The target is a DUF6292 domain-containing protein from Pseudonocardiaceae.

Target sequence: METVRNTKAERGLDRYVAMITDGLGVTETPSYTDVTSPAIAYIELAEPFPLFPNRPAALLWDETFGWAAAIEAASGRDWVMVAYLGMAVLPHPDMVVAFARRLQRGNHVDGPFPPHLTACDDLAYRLAAYAPSQH

Starting nanobody, numbered sequentially along the chain: QVKLQQSGGGLVQPGGSLRLSCAASESVTRLQSMGWYRQAPGNQRELVATISRFGRTYYADSVKGRFTISRDNAKNTVYLQMNNLEPGDTAVYYCNLPLFQGIGRNEDYWGQGTQVTVSS

This is the structural model for those sequences.
């Protein structure tokens, strides 16, 4: 019920996102995590996707749909989803990096439709596994 | 909860200028965009201008060339510079902040409103 709203899961989500930003080489652009319902994250990308060269690009995450690639809407106030990673809510960071790299190379990704993902009942445990060790 | 505090506005003659301000209670670095809407009596609220955190701007056709939106991220503030004001610009102006809350989900926050009146 409140599985993703504890301090360890919060630190875990921060670390999980940091692993992705490190893999993408975008640690100098804004990113954000929040574990208050629903748990969310976003990562600003340094350059647009080639298929949408005039729109800022980002990776978005939430506990329902997992990762998606997005471009800024023409109005500037919303994101438009252009692809979903799918498969799992919390895939390994390498899968997220590979997903973004495919789009950065201009490769086509089928269907911008939200996936039907199995609910992740143990999301807080899986996020907590990413939390940094304390000394 | 994000709070938006507006300032500026007032009574001005046609051709005059006003500057509206809207300060957010939280850092604008987590904000997608900010914008200005206006509502005249008996009308629907209409979009006036937006600015994304990437600096992209949008203006309604009725205000292009006369209004300028800008933001100061250090002060968490968005501005609307209104030049060459016309009687048709008379309205209550509201700042707006759509906060990202999930894929396909934003939560809109609104300022309290600022009256702008353009009359002789």
């Amino acid at each position: 019920m409140e599985t993703v709203r504890n301090t360890k899961a919060e630190r875990g989500l921060d670390r999980y996102v940091a692993m992705i930003t490190d893999g993408l080489g975008v640690t100098e652009t804004p990113s954000y995590t929040d574990v208050t319902s629903p748990a969310i994250a976003y990562i600003e990308l340094a350059e647009p996707f080639p298929l949408f060269p005039n729109r800022p690009a980002a990776l978005l995450w939430d506990e329902t749909f997992g990762w998606a690639a997005a471009i800024e809407a023409a109005s500037g106030r919303d994101w438009v989803m252009v692809a979903y990673l799918g498969m799992a809510v919390l895939p390994h960071p390498d899968m997220v990096v590979a997903f973004a790299r495919r789009l950065q190379r201009g490769n086509h990704v089928d269907g911008p439709f939200p996936p039907h993902l199995t609910a992740c009942d143990d999301l807080a445990y899986r996020l907590a596994a990413y939390a940094p060790s304390q000394h | 909860q994000v709070k938006l505090q507006q300032s500026g506005g007032g009574l001005v003659q046609p051709g005059g200028s006003l500057r509206l301000s809207c300060a957010a209670s939280e850092s604008v670095t987590r904000l997608q965009s900010m914008g200005w809407y206006r509502q005249a009596p008996g009308n629907q609220r209409e979009l006036v201008a937006t600015i994304s955190r990437f600096g992209r701007t949008y203006y309604a056709d009725s205000v292009k060339g006369r209004f300028t939106i800008s933001r100061d991220n250090a002060k968490n503030t968005v501005y609307l510079q209104m030049n060459n004001l016309e009687p048709g610009d008379t309205a209550v102006y509201y700042c707006n902040l759509p906060l990202f809350q999930g894929i396909g989900r934003n939560e809109d926050y609104w300022g309290q409103g600022t009256q702008v009146t353009v009359s002789s």

The structures and binding effects described here are a prediction model's estimates, and none has been measured.

## Variant 1: I103L and G104F

Replacing these CDR3 neighbors is predicted to be very damaging. The binder's I103 lies among target L60, W61, F65, M81 and Y84, its backbone hydrogen-bonded to target D62, while G104 has no stable partner. The model cannot place the variant reliably, so any new contacts are unknown. The starting design stays.

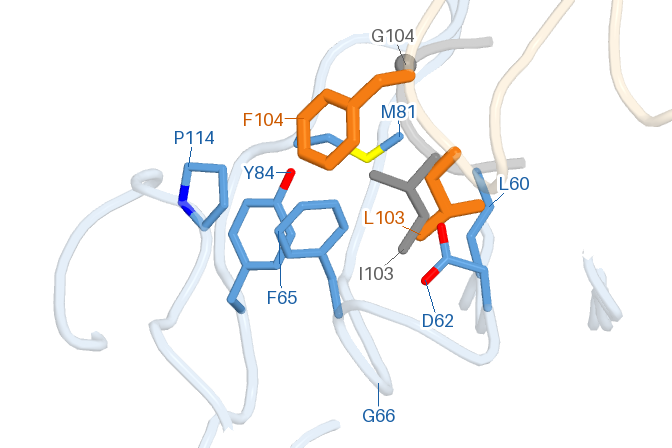
I103L and G104F near target L60, F65, Y84 and P114, with old side chains gray, new ones orange and target residues blue. Here and below, any dashes link polar atoms that lie close in one sampled model; the text counts only contacts that most of the models share.

## Variant 2: F54R and I103L

The calculation strongly disfavors F54R with I103L. In CDR2, F54 rests against target E44, P56, E72 and W79. Arginine could complement those glutamates, but it gives up the aromatic ring, and no dependable complex emerges. Neither replacement is kept.

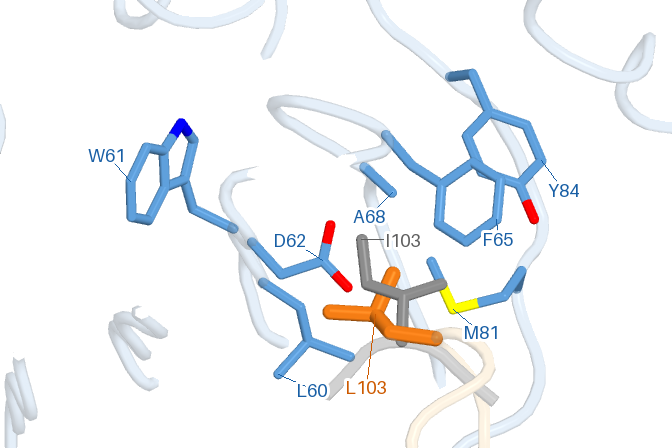
I103L among target L60, W61, F65, M81 and Y84.

## Variant 3: F54R and G104F

With F54R and G104F, the nanobody is much less likely to bind, by the model. Again its position is uncertain, and the pair is dropped. Every pairing of F54R, I103L and G104F has now fared badly, so no single replacement explains all three results.

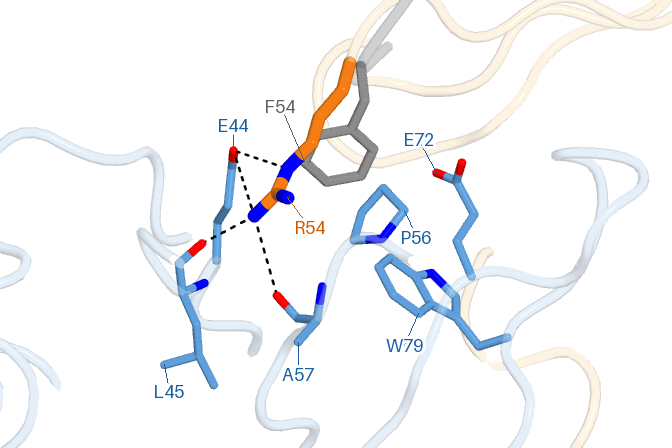
F54R beside target E44, P56, E72 and W79.

## Variant 4: R30Q and N96M

The predicted effect of R30Q with N96M is strongly negative. In CDR1, R30 leans on and hydrogen-bonds to target Y32 and forms a salt bridge with target D34; in CDR3, N96 hydrogen-bonds to target R77. Losing both the charge and the amide may explain why no reliable complex appears. The original residues stay.

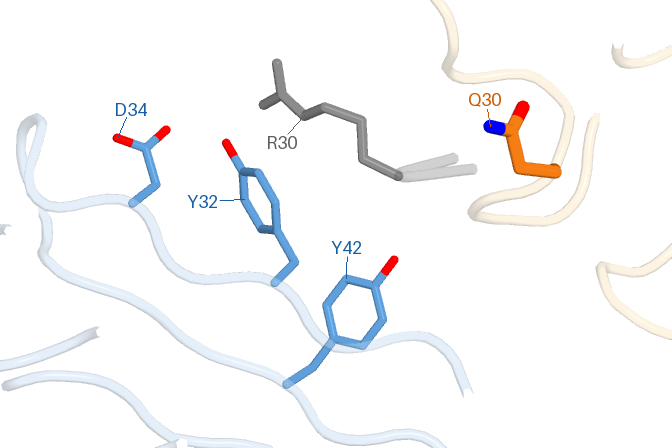
R30Q, overlaid on the earlier pose, near target Y32, D34 and Y42.

## Variant 5: F100V and R105V

These two CDR3 valines are predicted to be very harmful. The binder's F100 covers target I40, Y42 and L60, and R105 lies against target P38. Valine is probably too short to do either job, though the variant's placement is too uncertain to tell. Both are discarded.

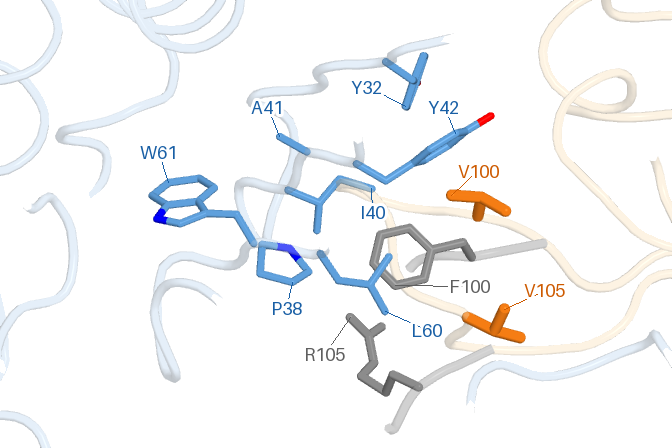
F100V and R105V, overlaid on the earlier pose, near target P38, I40, Y42 and L60.

## Variant 6: R53D and I103M

Together, R53D and I103M are heavily disfavored by the calculation. R53, in CDR2, hydrogen-bonds to target Y42 and pairs with target E44, which an aspartate might repel. Methionine keeps binder position 103 hydrophobic but makes it more flexible. With no trustworthy structure to separate the effects, both are set aside.

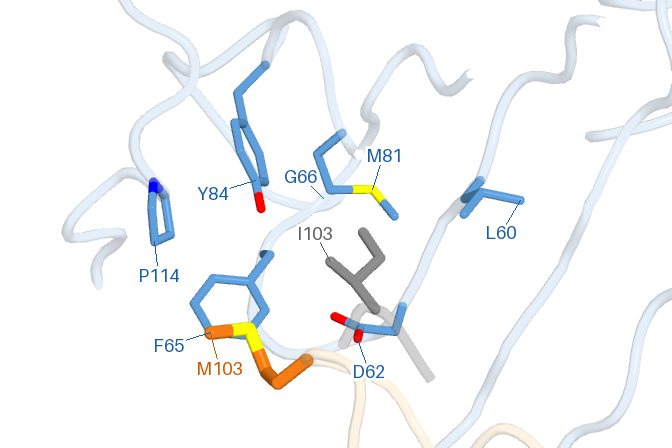
I103M, overlaid on the earlier pose, near target L60, F65, M81 and Y84.

## Variant 7: R56Y and F100L

R56Y with F100L makes binding far less likely in the model. Although close to the like-charged target R55, CDR2's R56 forms a salt bridge with target E72 and a hydrogen bond to the target's A73 backbone. Tyrosine forfeits that charge, while leucine shrinks the binder's cover over target I40, Y42 and L60. Either could explain the uncertain placement, and neither is retained.

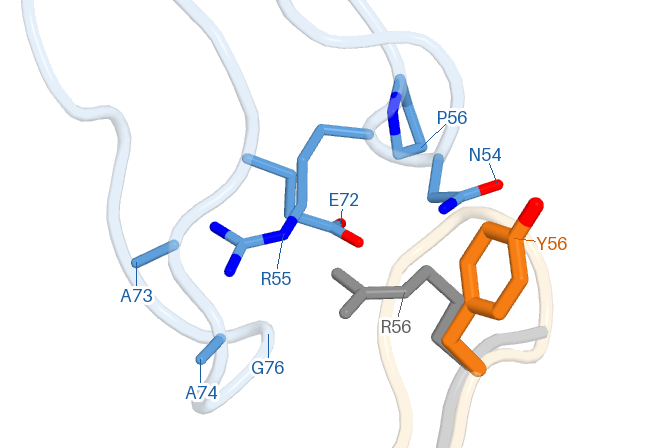
R56Y, overlaid on the earlier pose, near target R55, P56, E72 and A73.

## Variant 8: R53I and N96D

R53I and N96D are predicted to be tolerated, with little net change. The binder's I53 gives up the bonds to target Y42 and E44 and settles against target W79, while D96 turns a hydrogen bond with target R77 into a salt bridge. CDR1 also loses hydrogen bonds to target Y42 and W79. Gains and losses may cancel, and the starting design remains the best design so far.

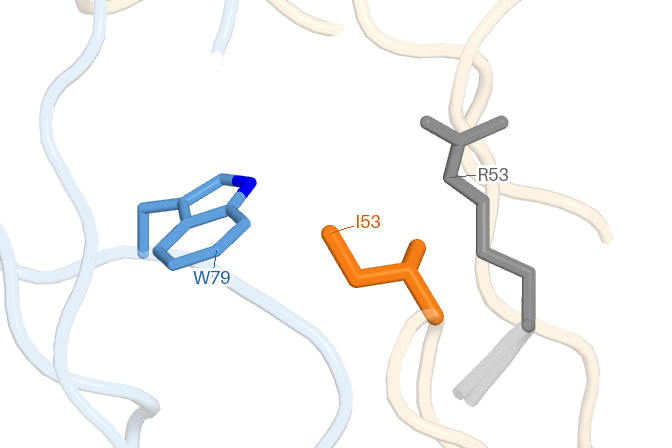
R53I beside target W79, with the old binder overlaid on the new pose.

## Variant 9: F54G and I103L

The predicted effect of F54G with I103L is sharply negative. Glycine leaves no side chain to meet target E44, P56, E72 and W79, and may loosen CDR2. The model finds no convincing arrangement, so the leucine's share is unclear, and the pair is dropped.

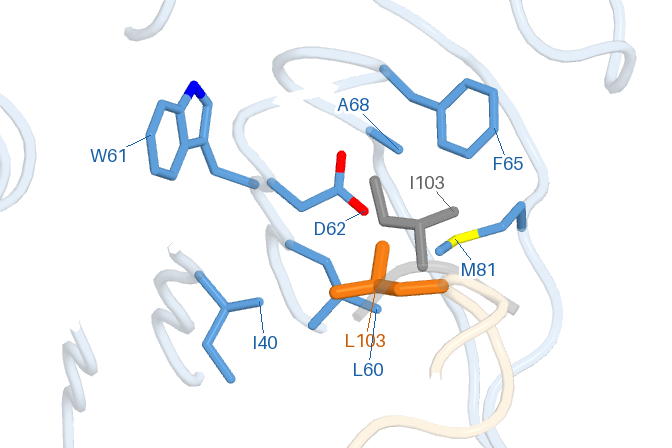
I103L near target L60, W61, F65 and M81.

## Variant 10: N96I and Q101F

The model rates this CDR3 pair as much less likely to bind. Isoleucine cannot reproduce N96's hydrogen bond to target R77, and phenylalanine adds bulk where Q101 only grazes target P38 and I40. No reliable complex results, and neither is kept. Binder position 96 may need a polar group, since aspartate was tolerated, but it never changed alone.

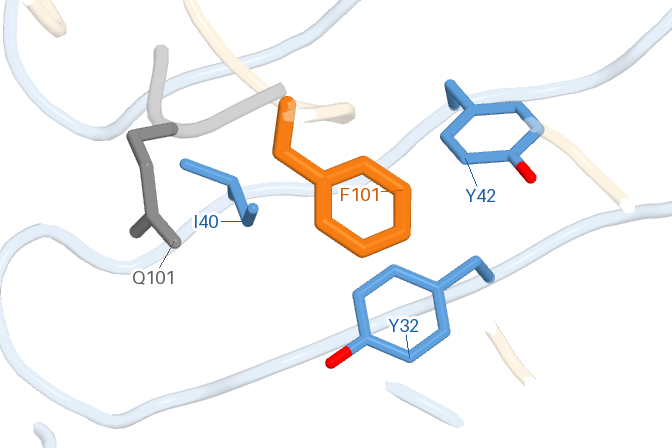
Q101F, overlaid on the earlier pose, near target Y32, I40 and Y42.

## Variant 11: G102D and N106M

G102D with N106M, both in CDR3, is predicted to be severely damaging. G102 brushes target I40 and D62, so aspartate could bring crowding and repulsion. Methionine gives up N106's hydrogen bond to target D78. The placement is too doubtful to confirm either idea, and the starting design stands.

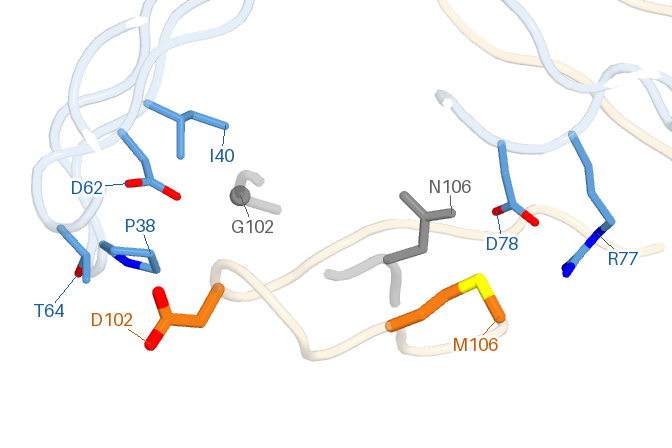
G102D and N106M, overlaid on the earlier pose, near target I40, D62 and D78.

## Variant 12: F54R and P98N

The calculation favors F54R with P98N, making this the best design so far. The binder's R54 trades the ring's broad contact for a salt bridge with target E44. In CDR3, N98 rests against target R77, as proline did. The binder's R30 loses its hydrogen bond to target Y32 but gains others to target T36 and P38. F54R fared badly with other partners, so the credit belongs to the pair; removing proline may let the loop adjust.

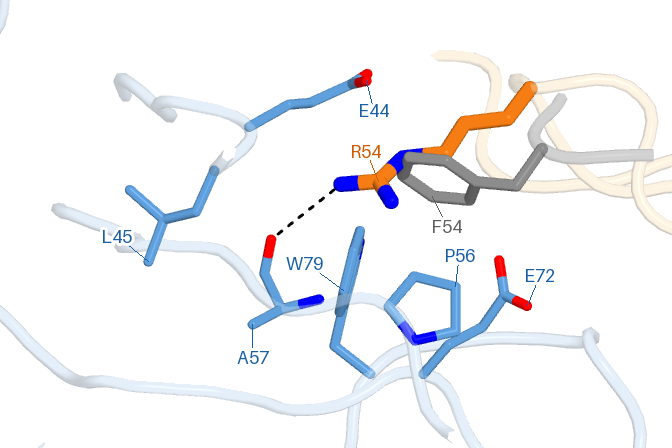
F54R with target E44, P56, E72 and W79.

## Variant 13: Y58N and I103L

Added to that design, Y58N and I103L are predicted to be harmful. In CDR2, Y58 lies along target A74 and S75; asparagine hydrogen-bonds to the S75 backbone but leaves A74. The binder's L103 keeps isoleucine's contacts and adds target A68. That points tentatively to the lost ring, and neither replacement is carried forward.

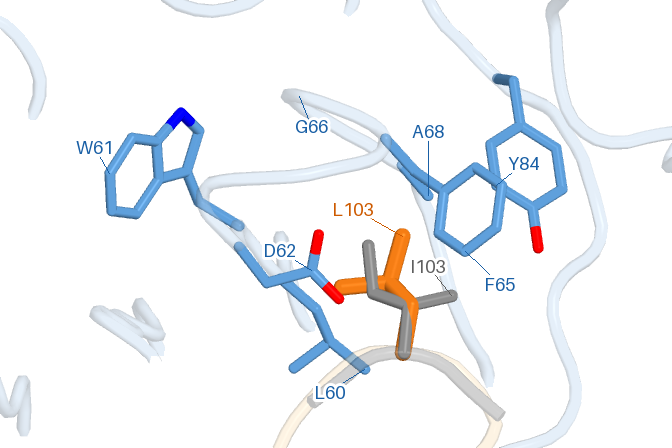
I103L among target L60, F65, A68 and Y84.

## Variant 14: R54Y and F100W

The predicted effect of R54Y with F100W is negative. Tyrosine loses the salt bridge and only skims target E44. Tryptophan retains phenylalanine's partners and adds target A41, but the binder's S33 and N98 lose contact with target R77. The larger ring apparently does not offset these losses, so R54 and F100 stay.

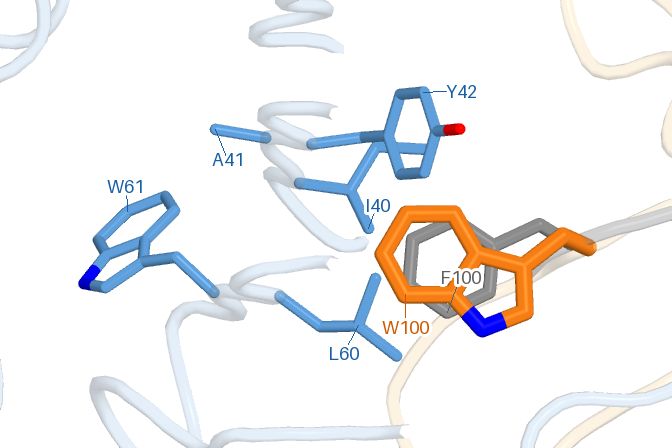
F100W against target I40, A41, Y42 and L60.

## Variant 15: I103L and G104F

On the design carrying R54 and N98, I103L and G104F are predicted to be advantageous, and both are kept. L103 holds the backbone bond to target D62, losing target W61 but reaching A68. Where glycine offered nothing, F104 meets target F65, Y84 and P114, plausibly burying more hydrophobic surface. The same pair was strongly disfavored in variant 1, so its predicted value depends on the rest of the binder.

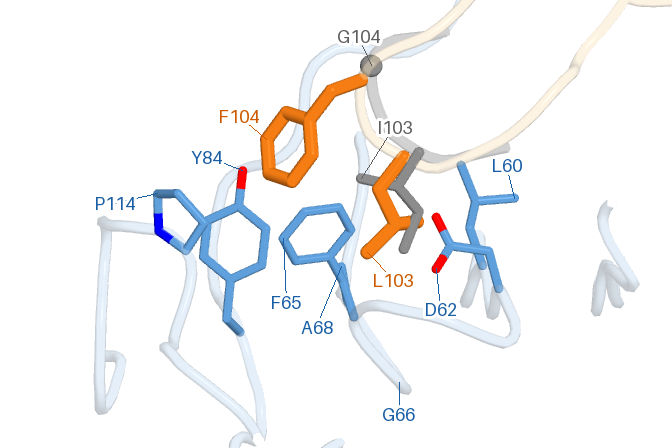
I103L and G104F with target L60, F65, A68, Y84 and P114.

## Variant 16: Q32N and N106T

With Q32N and N106T, the nanobody is more likely to bind, by the model, and becomes the best design so far. In CDR1, the shorter N32 stays against target D78 and restores a hydrogen bond to target W79 that variant 15 had lost. T106 gives up its predecessor's bond to D78 and makes only glancing contact. The restored bond may outweigh that loss.

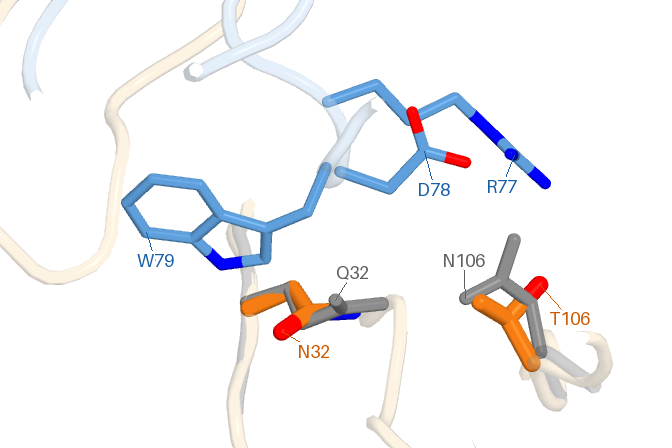
Q32N and N106T beside target R77, D78 and W79.

## Variant 17: S27D and Y58I

S27D with Y58I is predicted to be harmless but no improvement, and is not kept. Neither residue at CDR1 position 27 steadily engages the target. I58 retains target S75 but loses target A74, G76 and a hydrogen bond to E72, while the binder's R54 gains a bond to the target's A57 backbone. The tyrosine therefore seems replaceable here.

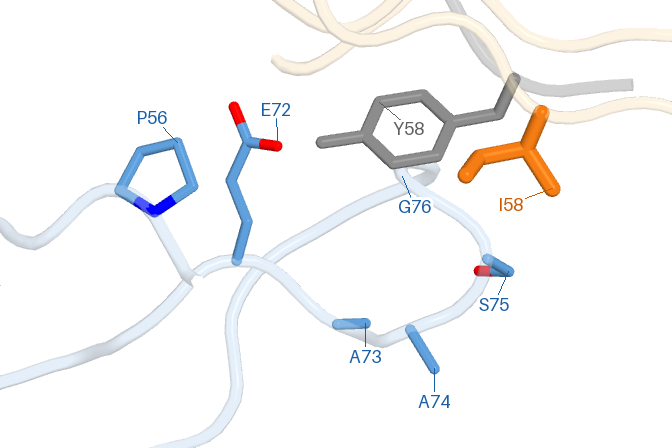
Y58I near target E72, A74, S75 and G76.

## Variant 18: N98W and T106N

The calculation strongly disfavors N98W with T106N, and both are dropped. W98 leaves target R77 for D78 and W79, and the binder's N32 loses its contacts with those same residues. N106 finds no stable partner. Since earlier favored designs carried N106, the likelier cause is tryptophan displacing N32.

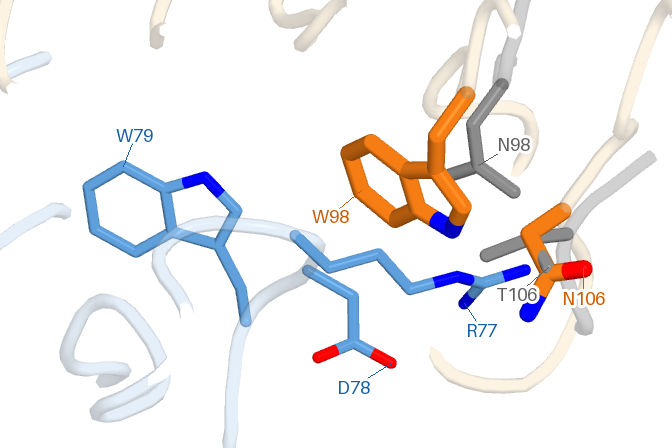
N98W and T106N near target R77, D78 and W79.

## What the target wants

The best design overall is variant 16, carrying Q32N, F54R, P98N, I103L, G104F and N106T. It is predicted to be far more likely to bind than the start, with a confidently modelled interface.

Final sequence: QVKLQQSGGGLVQPGGSLRLSCAASESVTRLNSMGWYRQAPGNQRELVATISRRGRTYYADSVKGRFTISRDNAKNTVYLQMNNLEPGDTAVYYCNLNLFQGLFRTEDYWGQGTQVTVSS

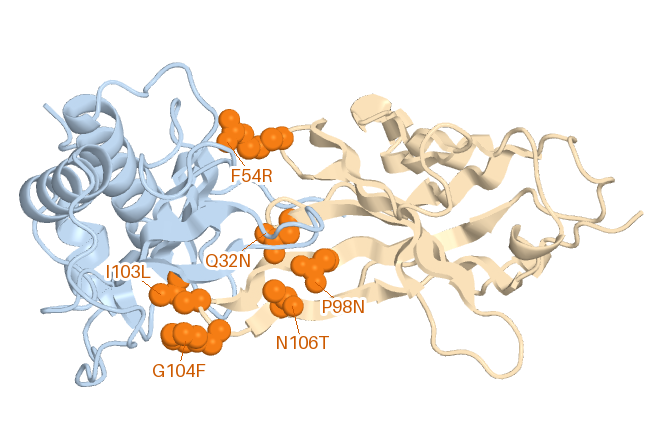
The final complex, with the target pale blue, the binder pale orange and side chains that differ from the start as orange spheres.

The predictions favor a hydrophobic CDR3: phenylalanine at binder position 100 against target I40 and L60, and leucine at 103 with phenylalanine at 104 on the patch around target F65 and Y84. They also favor complementary charges, with binder R30, R54 and R56 meeting target D34, E44 and E72, and binder D108 meeting target R77. Small polar binder residues N32, S33, T50 and N98 suit the target's stretch from S75 to W79.

The calculations argue against a smaller side chain at binder position 100, bulk at 98, hydrophobic residues at 96, acids at 53 or 102, and removing the charge at 30 or 56. Each warning comes from paired replacements, and the same pair can be favored in one background and disfavored in another.